# Side-chain changes in a minibinder against a DC-UbP/UBTD2 domain protein

The target is a DC-UbP/UBTD2 N-terminal domain-containing protein from Mesangiospermae.

Target sequence: MGCAGSSQNKKADGMGSSLQTSPFSLEENVKKIRKPKPWKHPQPITREQLNQMREEFWDTAPHYGGRREIWDALRAAAESELPFAQAIIDSAGVIVTSADLTTCYDERGGKYDLPKYVLSEPTNLIRDI

Starting binder sequence: NSEKLKEKLEKIIYIFEQAIRAAKFYIRLIKNMDSEEAKKIIKKFLKLVIDILEEQIEKVLNQ

All structures, and all verdicts on whether a change strengthens, weakens or maintains binding, are computed rather than measured.

## Round 1: L29F

L29F, in the binder's first helix, ranks lower than the starting design, which remains the incumbent, or best design so far. L29 only grazes target S91, and the variant cannot be placed on the target with confidence. A rigid aromatic ring may be hard to accommodate here, although so light a contact explains little.

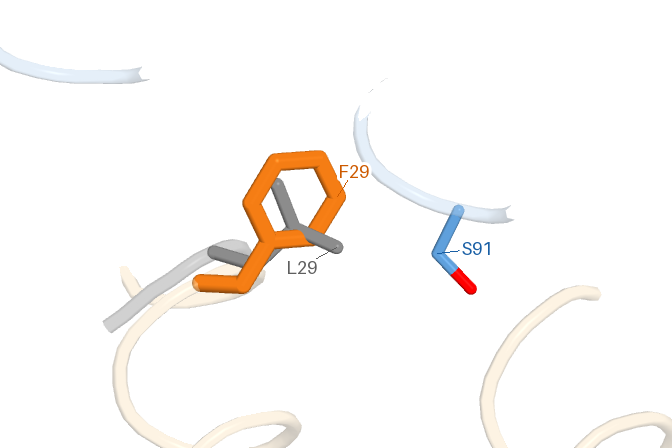
L29F near target S91, with the variant laid onto the earlier pose; the old side chain is gray, the new one orange and the target blue. Throughout, dashed lines are the polar contacts of just the one model drawn; the text counts only contacts that most of the models share.

## Round 2: R21M and F25M

Together, the first-helix changes R21M and F25M underperform in silico and are dropped. In the incumbent, R21 lies against target E79, while F25 covers a hydrophobic patch formed by target A73, A76 and I88. The variant has no reliable pose. Methionine removes both a positive charge beside a glutamate and a flat ring over a nonpolar surface, and either loss could be responsible.

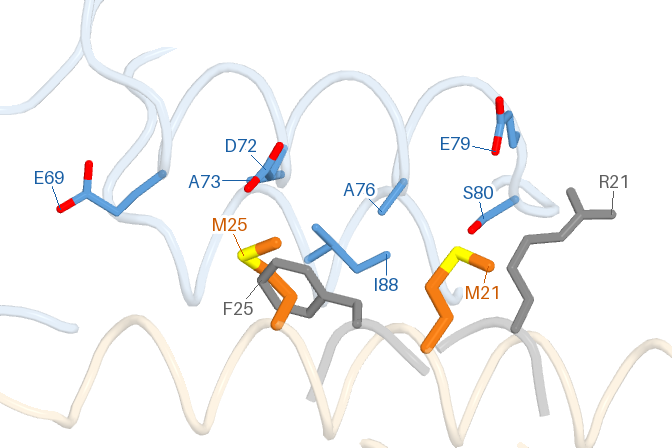
R21M and F25M with nearby target residues, including A73, A76, E79 and I88.

## Round 3: R28K and L48M

The predicted effect of R28K with L48M is neutral, so the incumbent stays. In the first helix, R28 has no lasting contact with the target, whereas K28 brushes target D72. In the second helix, L48 rests on target F84, and M48 meets target A87 instead. Each change keeps the character of its side chain, one cationic and one hydrophobic, which may be why the pair is tolerated.

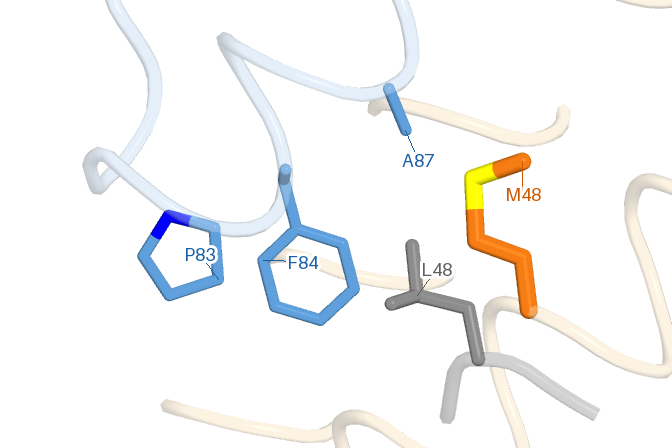
L48M beside target P83, F84 and A87.

## Round 4: Q18I and A22L

A variant carrying Q18I and A22L in the first helix is expected to be a weaker binder and is not kept. Q18 fits against target S80, E81 and F84 and forms a hydrogen bond to the backbone of E81, in a target loop. A22 also contacts target F84. The variant's placement is uncertain, but isoleucine cannot supply that side-chain hydrogen bond, and leucine may crowd the target's ring. The two effects are not separated.

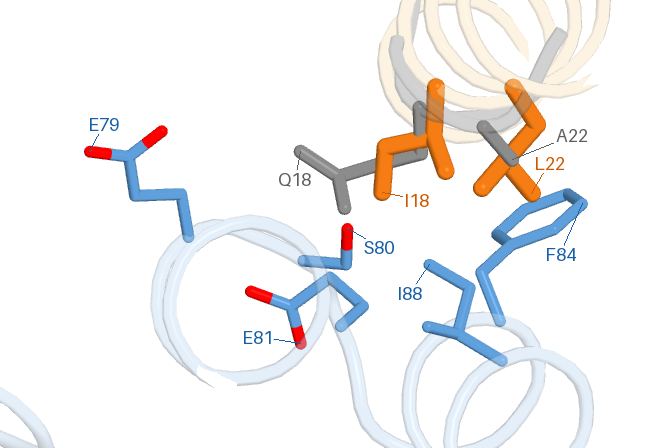
Q18I and A22L laid onto the earlier pose, with target E79, S80, E81, F84 and I88.

## Round 5: A22Y

A22Y has a negative predicted effect, leaving the incumbent in place. The methyl group of A22 sits directly against target F84, and no dependable complex emerges with tyrosine. The likely reason is steric: a small side chain lets the first helix approach the target closely, and a phenol ring needs much more room.

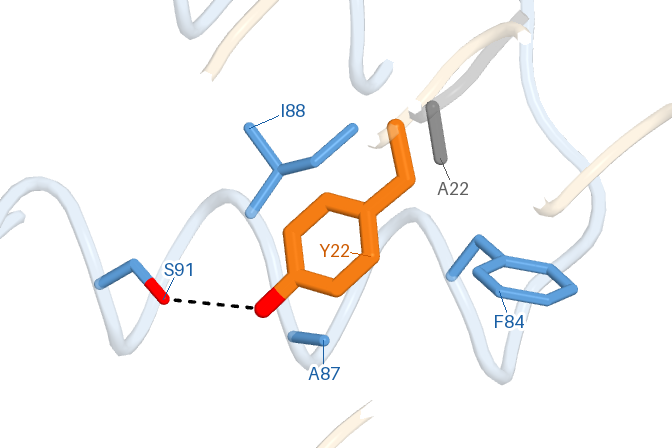
A22Y with target F84, A87, I88 and S91.

## Round 6: A19E

A19E ranks below the incumbent and is discarded. A19, about a helical turn from binder A22, also touches target F84. The variant's binding mode is unresolved. Glutamate would bring a longer, charged side chain up to a nonpolar ring, probably giving up hydration without gaining a compensating partner.

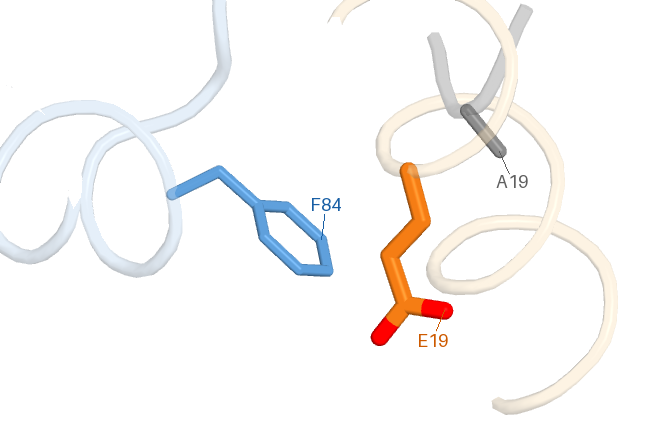
A19E next to target F84.

## Round 7: A22W and F25Y

Combining A22W with F25Y gives a design that underperforms in silico, and neither change is retained. The incumbent sets A22 against target F84 and F25 against target A73, A76 and I88; the new contacts cannot be assigned reliably. Crowding by tryptophan would agree with the other enlargements of position 22. The added hydroxyl of Y25 may also suit its nonpolar surroundings poorly, so the cause remains open.

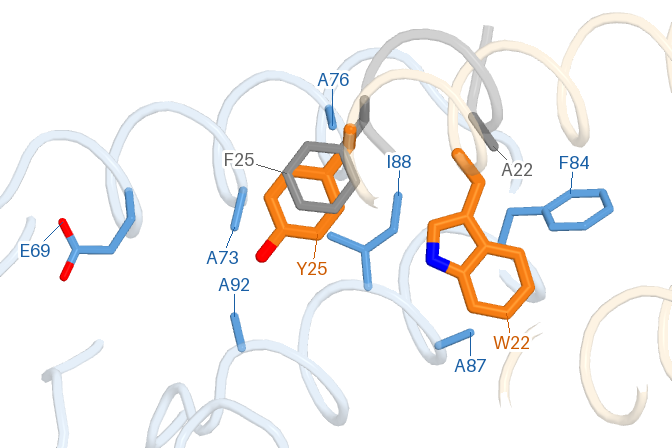
A22W and F25Y among target residues including A73, A76, F84 and I88.

## Round 8: I15V

I15V outperforms the starting design in silico by a wide margin and becomes the incumbent. In the first helix, I15 presses against target F84, whereas V15, one carbon smaller, only just reaches it. The packing around that ring also changes elsewhere: binder V49, in the second helix, gains contact with it, and binder A22 loses contact.

One interpretation is that trimming position 15 lets the target's ring settle better between the two binder helices. Valine keeps the branched, hydrophobic character of isoleucine while taking up less space. Less contact at one position can thus accompany a better predicted interface overall.

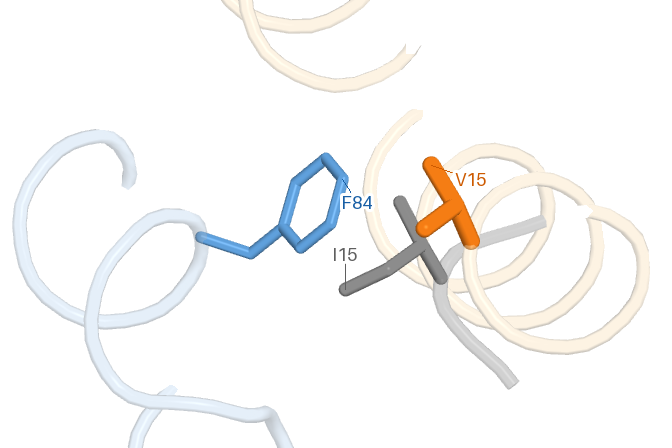
I15V next to target F84.

## Round 9: R21F and I50E

With R21F and I50E added, the design ranks far higher, and both changes join I15V in the new incumbent. Before the change, R21 lies along target E79 and donates a hydrogen bond to its backbone. F21 gives up that bond but stays against E79 and also reaches target A76. Its ring, one turn from binder F25, plausibly extends the hydrophobic cover over this target helix.

Position 50, in the second helix, makes no persistent target contact as either isoleucine or glutamate. A charged residue there could favor the binder's own helical surface. Because the changes arrive together, neither can be credited alone.

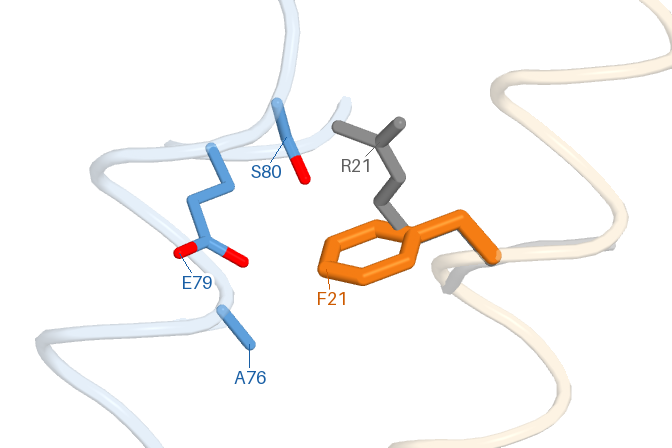
R21F with target A76, E79 and S80.

## Round 10: F25L

The predicted effect of F25L is strongly negative, and the round 9 design remains the incumbent. F25 spans target A73, A76 and I88, while the leucine variant finds no trustworthy placement. Leucine is hydrophobic but lacks the broad, flat face of a ring. This single change suggests that the patch depends on the shape of phenylalanine, which is consistent with the paired changes that put methionine or tyrosine here.

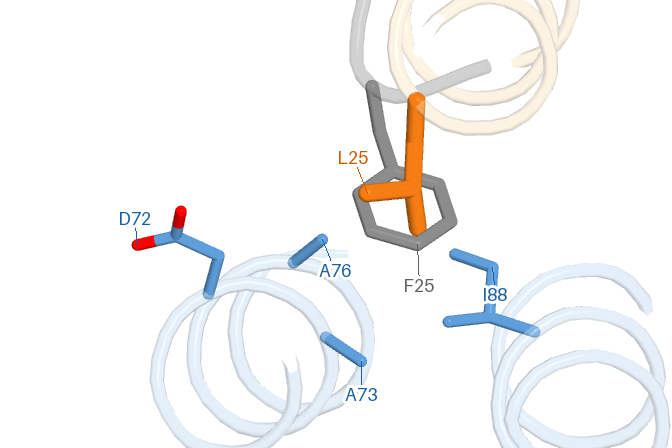
F25L with target D72, A73, A76 and I88.

## Round 11: I52V

I52V is expected to give a much weaker binder and is rejected. In the second helix, I52 contacts both P83 and F84 of the target, whereas V52 retains only P83. The shorter side chain probably fills this space less completely. The same substitution helps at position 15, so the preferred size appears to depend on where a residue sits around the target's ring.

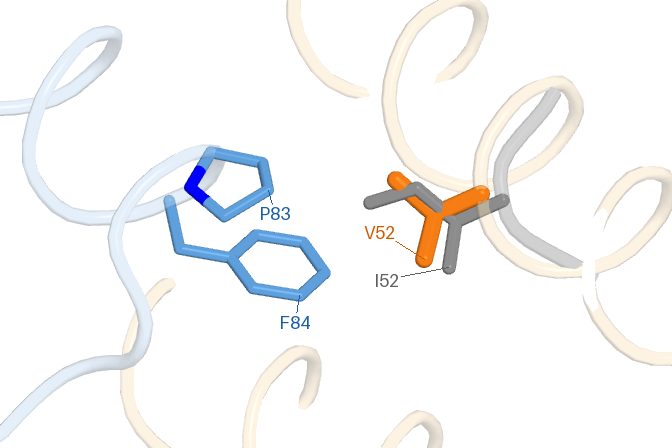
I52V beside target P83 and F84.

## Round 12: Q18E and Y26F

Q18E paired with Y26F ranks far lower, and the incumbent is unchanged. Both original residues make polar links from the first helix: Q18 hydrogen-bonds to the backbone of target E81, and Y26 to target S91 and the backbone of target A87. The variant yields no convincing pose. Each change removes a hydrogen-bond donor, and this round alone cannot show which matters.

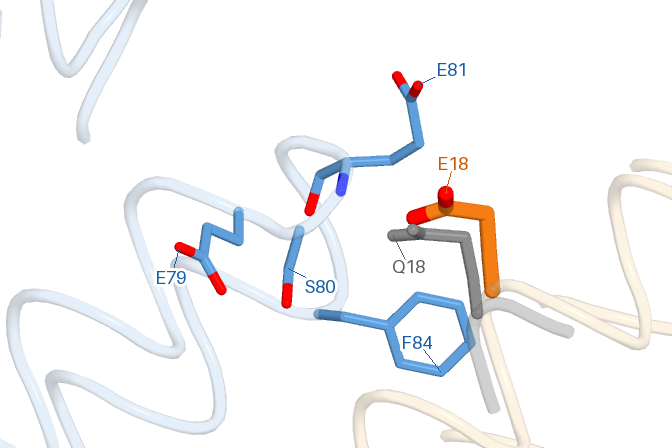
Q18E from the paired variant, laid onto the earlier pose, with target E79, S80, E81 and F84.

## Round 13: Y26F

On its own, Y26F underperforms heavily in silico and is set aside. The F26 ring stays at the interface, against target A87, I88 and S91, but the hydrogen bonds to S91 and the A87 backbone are gone. Since the side chains differ only by a hydroxyl group, those bonds appear to provide anchoring that nonpolar contact does not replace.

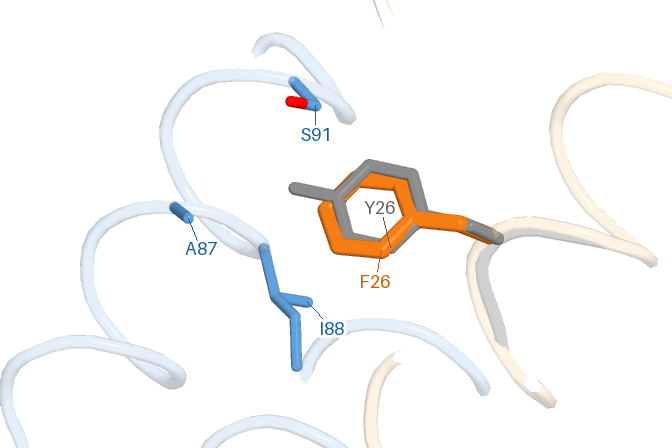
Y26F with target A87, I88 and S91.

## Round 14: Q18E

Q18E alone has a large negative predicted effect and is not adopted. Q18 nestles against target S80, E81 and F84, while the glutamate variant cannot be positioned reliably. Glutamate has nearly the shape of glutamine, but its carboxylate cannot donate a hydrogen bond to the target backbone, and it brings negative charge near target E79 and E81. Loss of the donor would also fit the result with isoleucine in round 4.

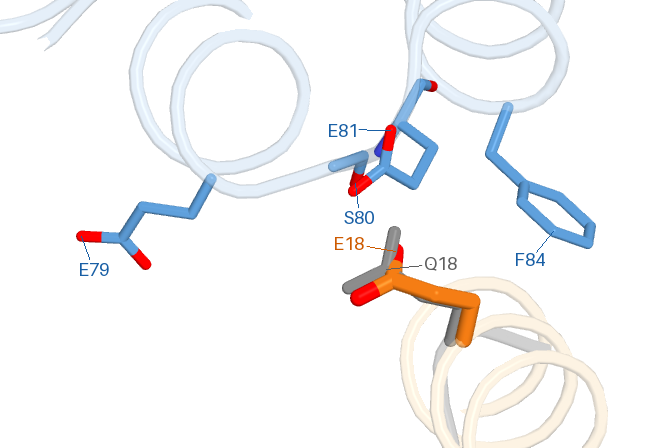
Q18E laid onto the earlier pose, with target E79, S80, E81 and F84.

## Round 15: L29V and I52V

The design with L29V and I52V ranks far below the incumbent, which is retained. The binder shifts on the target. Position 29 moves from target S91 to D72, and V52 touches both target P83 and F84. Binder K44 gains a hydrogen bond to the backbone of target D90 and contact with target S91, while binder L48 reaches target A87.

In exchange, binder Q18 loses target S80, binder F25 loses target I88, and binder Y26 loses its bond to the target A87 backbone. The new contacts apparently do not offset this loosening of the first helix, even though V52 reaches target F84 in this pose.

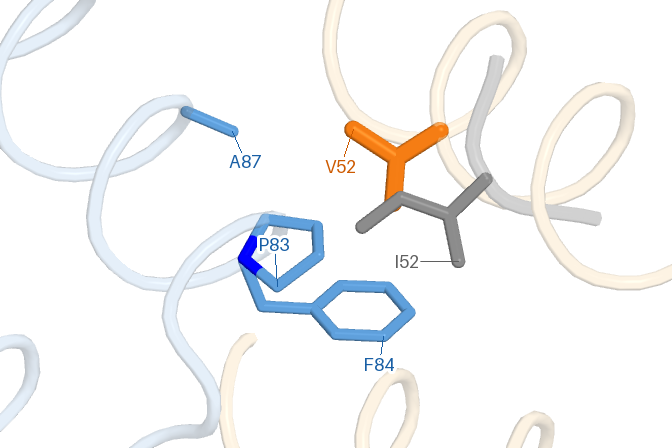
I52V with target P83, F84 and A87, showing the old binder laid onto the new pose.

## Round 16: L29V

L29V by itself is expected to make a far weaker binder, so leucine stays. In the incumbent, L29 rests against target S91; with valine, the arrangement of the complex is uncertain. Both the larger phenylalanine and the smaller valine rank lower at this position, suggesting a need for leucine's particular reach and shape. The lower helix propensity of valine may contribute.

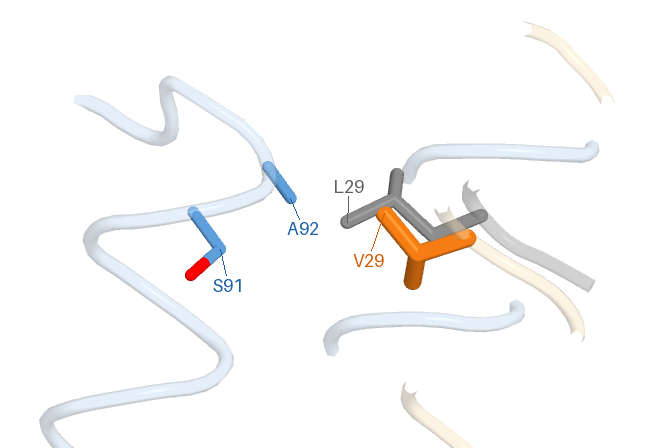
L29V laid onto the earlier pose, with target S91 and A92.

## Round 17: I41K

I41K, in the second helix, underperforms by a wide margin in silico and is not carried forward. Both side chains only skim target S91, but other contacts rearrange. Binder F45 leaves target F84 for A87 and S91, binder L48 trades target P83 for A87, and binder L29 loses target S91. Isoleucine may therefore act indirectly, supporting the hydrophobic packing that holds neighboring interface residues in place.

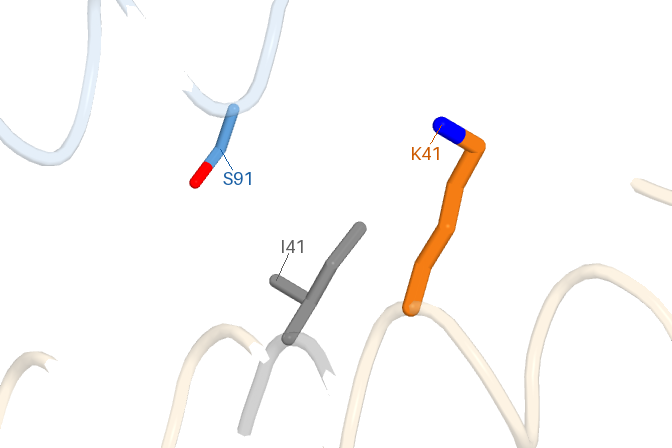
I41K near target S91.

## Round 18: L5M

L5M ranks far lower, and the incumbent stands. Position 5 lies near the start of the first helix, and neither leucine nor methionine makes a sustained contact with the target. The contacts do not explain this result.

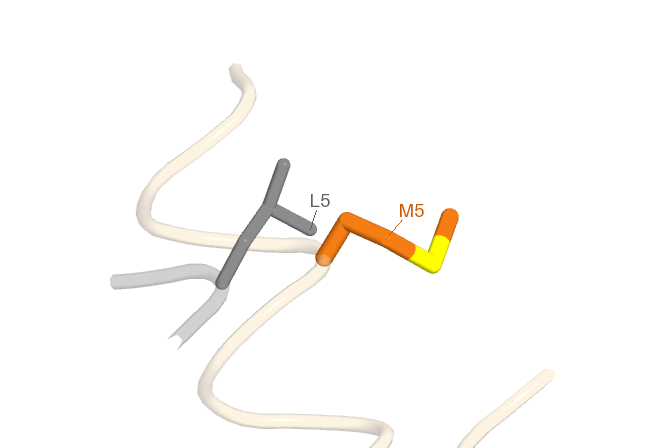
L5M, with no target residue close enough to be drawn.

## Final design

The best design overall is the incumbent from round 9. It carries I15V, R21F and I50E, ranks far higher than the starting design, and has a confidently predicted interface.

Final binder sequence: NSEKLKEKLEKIIYVFEQAIFAAKFYIRLIKNMDSEEAKKIIKKFLKLVEDILEEQIEKVLNQ

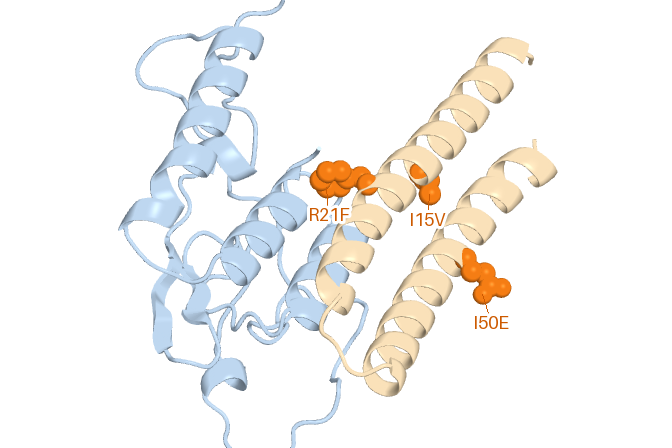
The whole final complex, with the target in pale blue, the binder in pale orange and the side chains changed by I15V, R21F and I50E as orange spheres.

## What the target wants from a binder

The predictions favor a closely fitted hydrophobic pocket around target F84, formed in the final design by binder A19, A22, F45, L48, V49 and I52, with Q18 alongside. Size preferences differ around the ring: alanine at 19 and 22, the smaller valine at nearby 15, and the full length of isoleucine at 52. The patch at target A73, A76 and I88 favors phenylalanine at binder position 25. Phenylalanine at 21 covers target A76 and E79, although its benefit is seen only together with I50E.

The favored polar anchors are a neutral amide at binder position 18, bonded to the backbone of target E81, and a tyrosine at 26, bonded to target S91 and the A87 backbone. Binder Y14 also bonds to target E81, but no change tests it. Near target S91, the predictions favor keeping binder L29 and I41.

They disfavor bulk at binder position 22, negative charge at 18 or 19, lysine at 41, shorter side chains at 25, 29 or 52, and loss of the Y26 hydroxyl. Even a conservative change away from the interface, such as L5M, can carry a large predicted cost.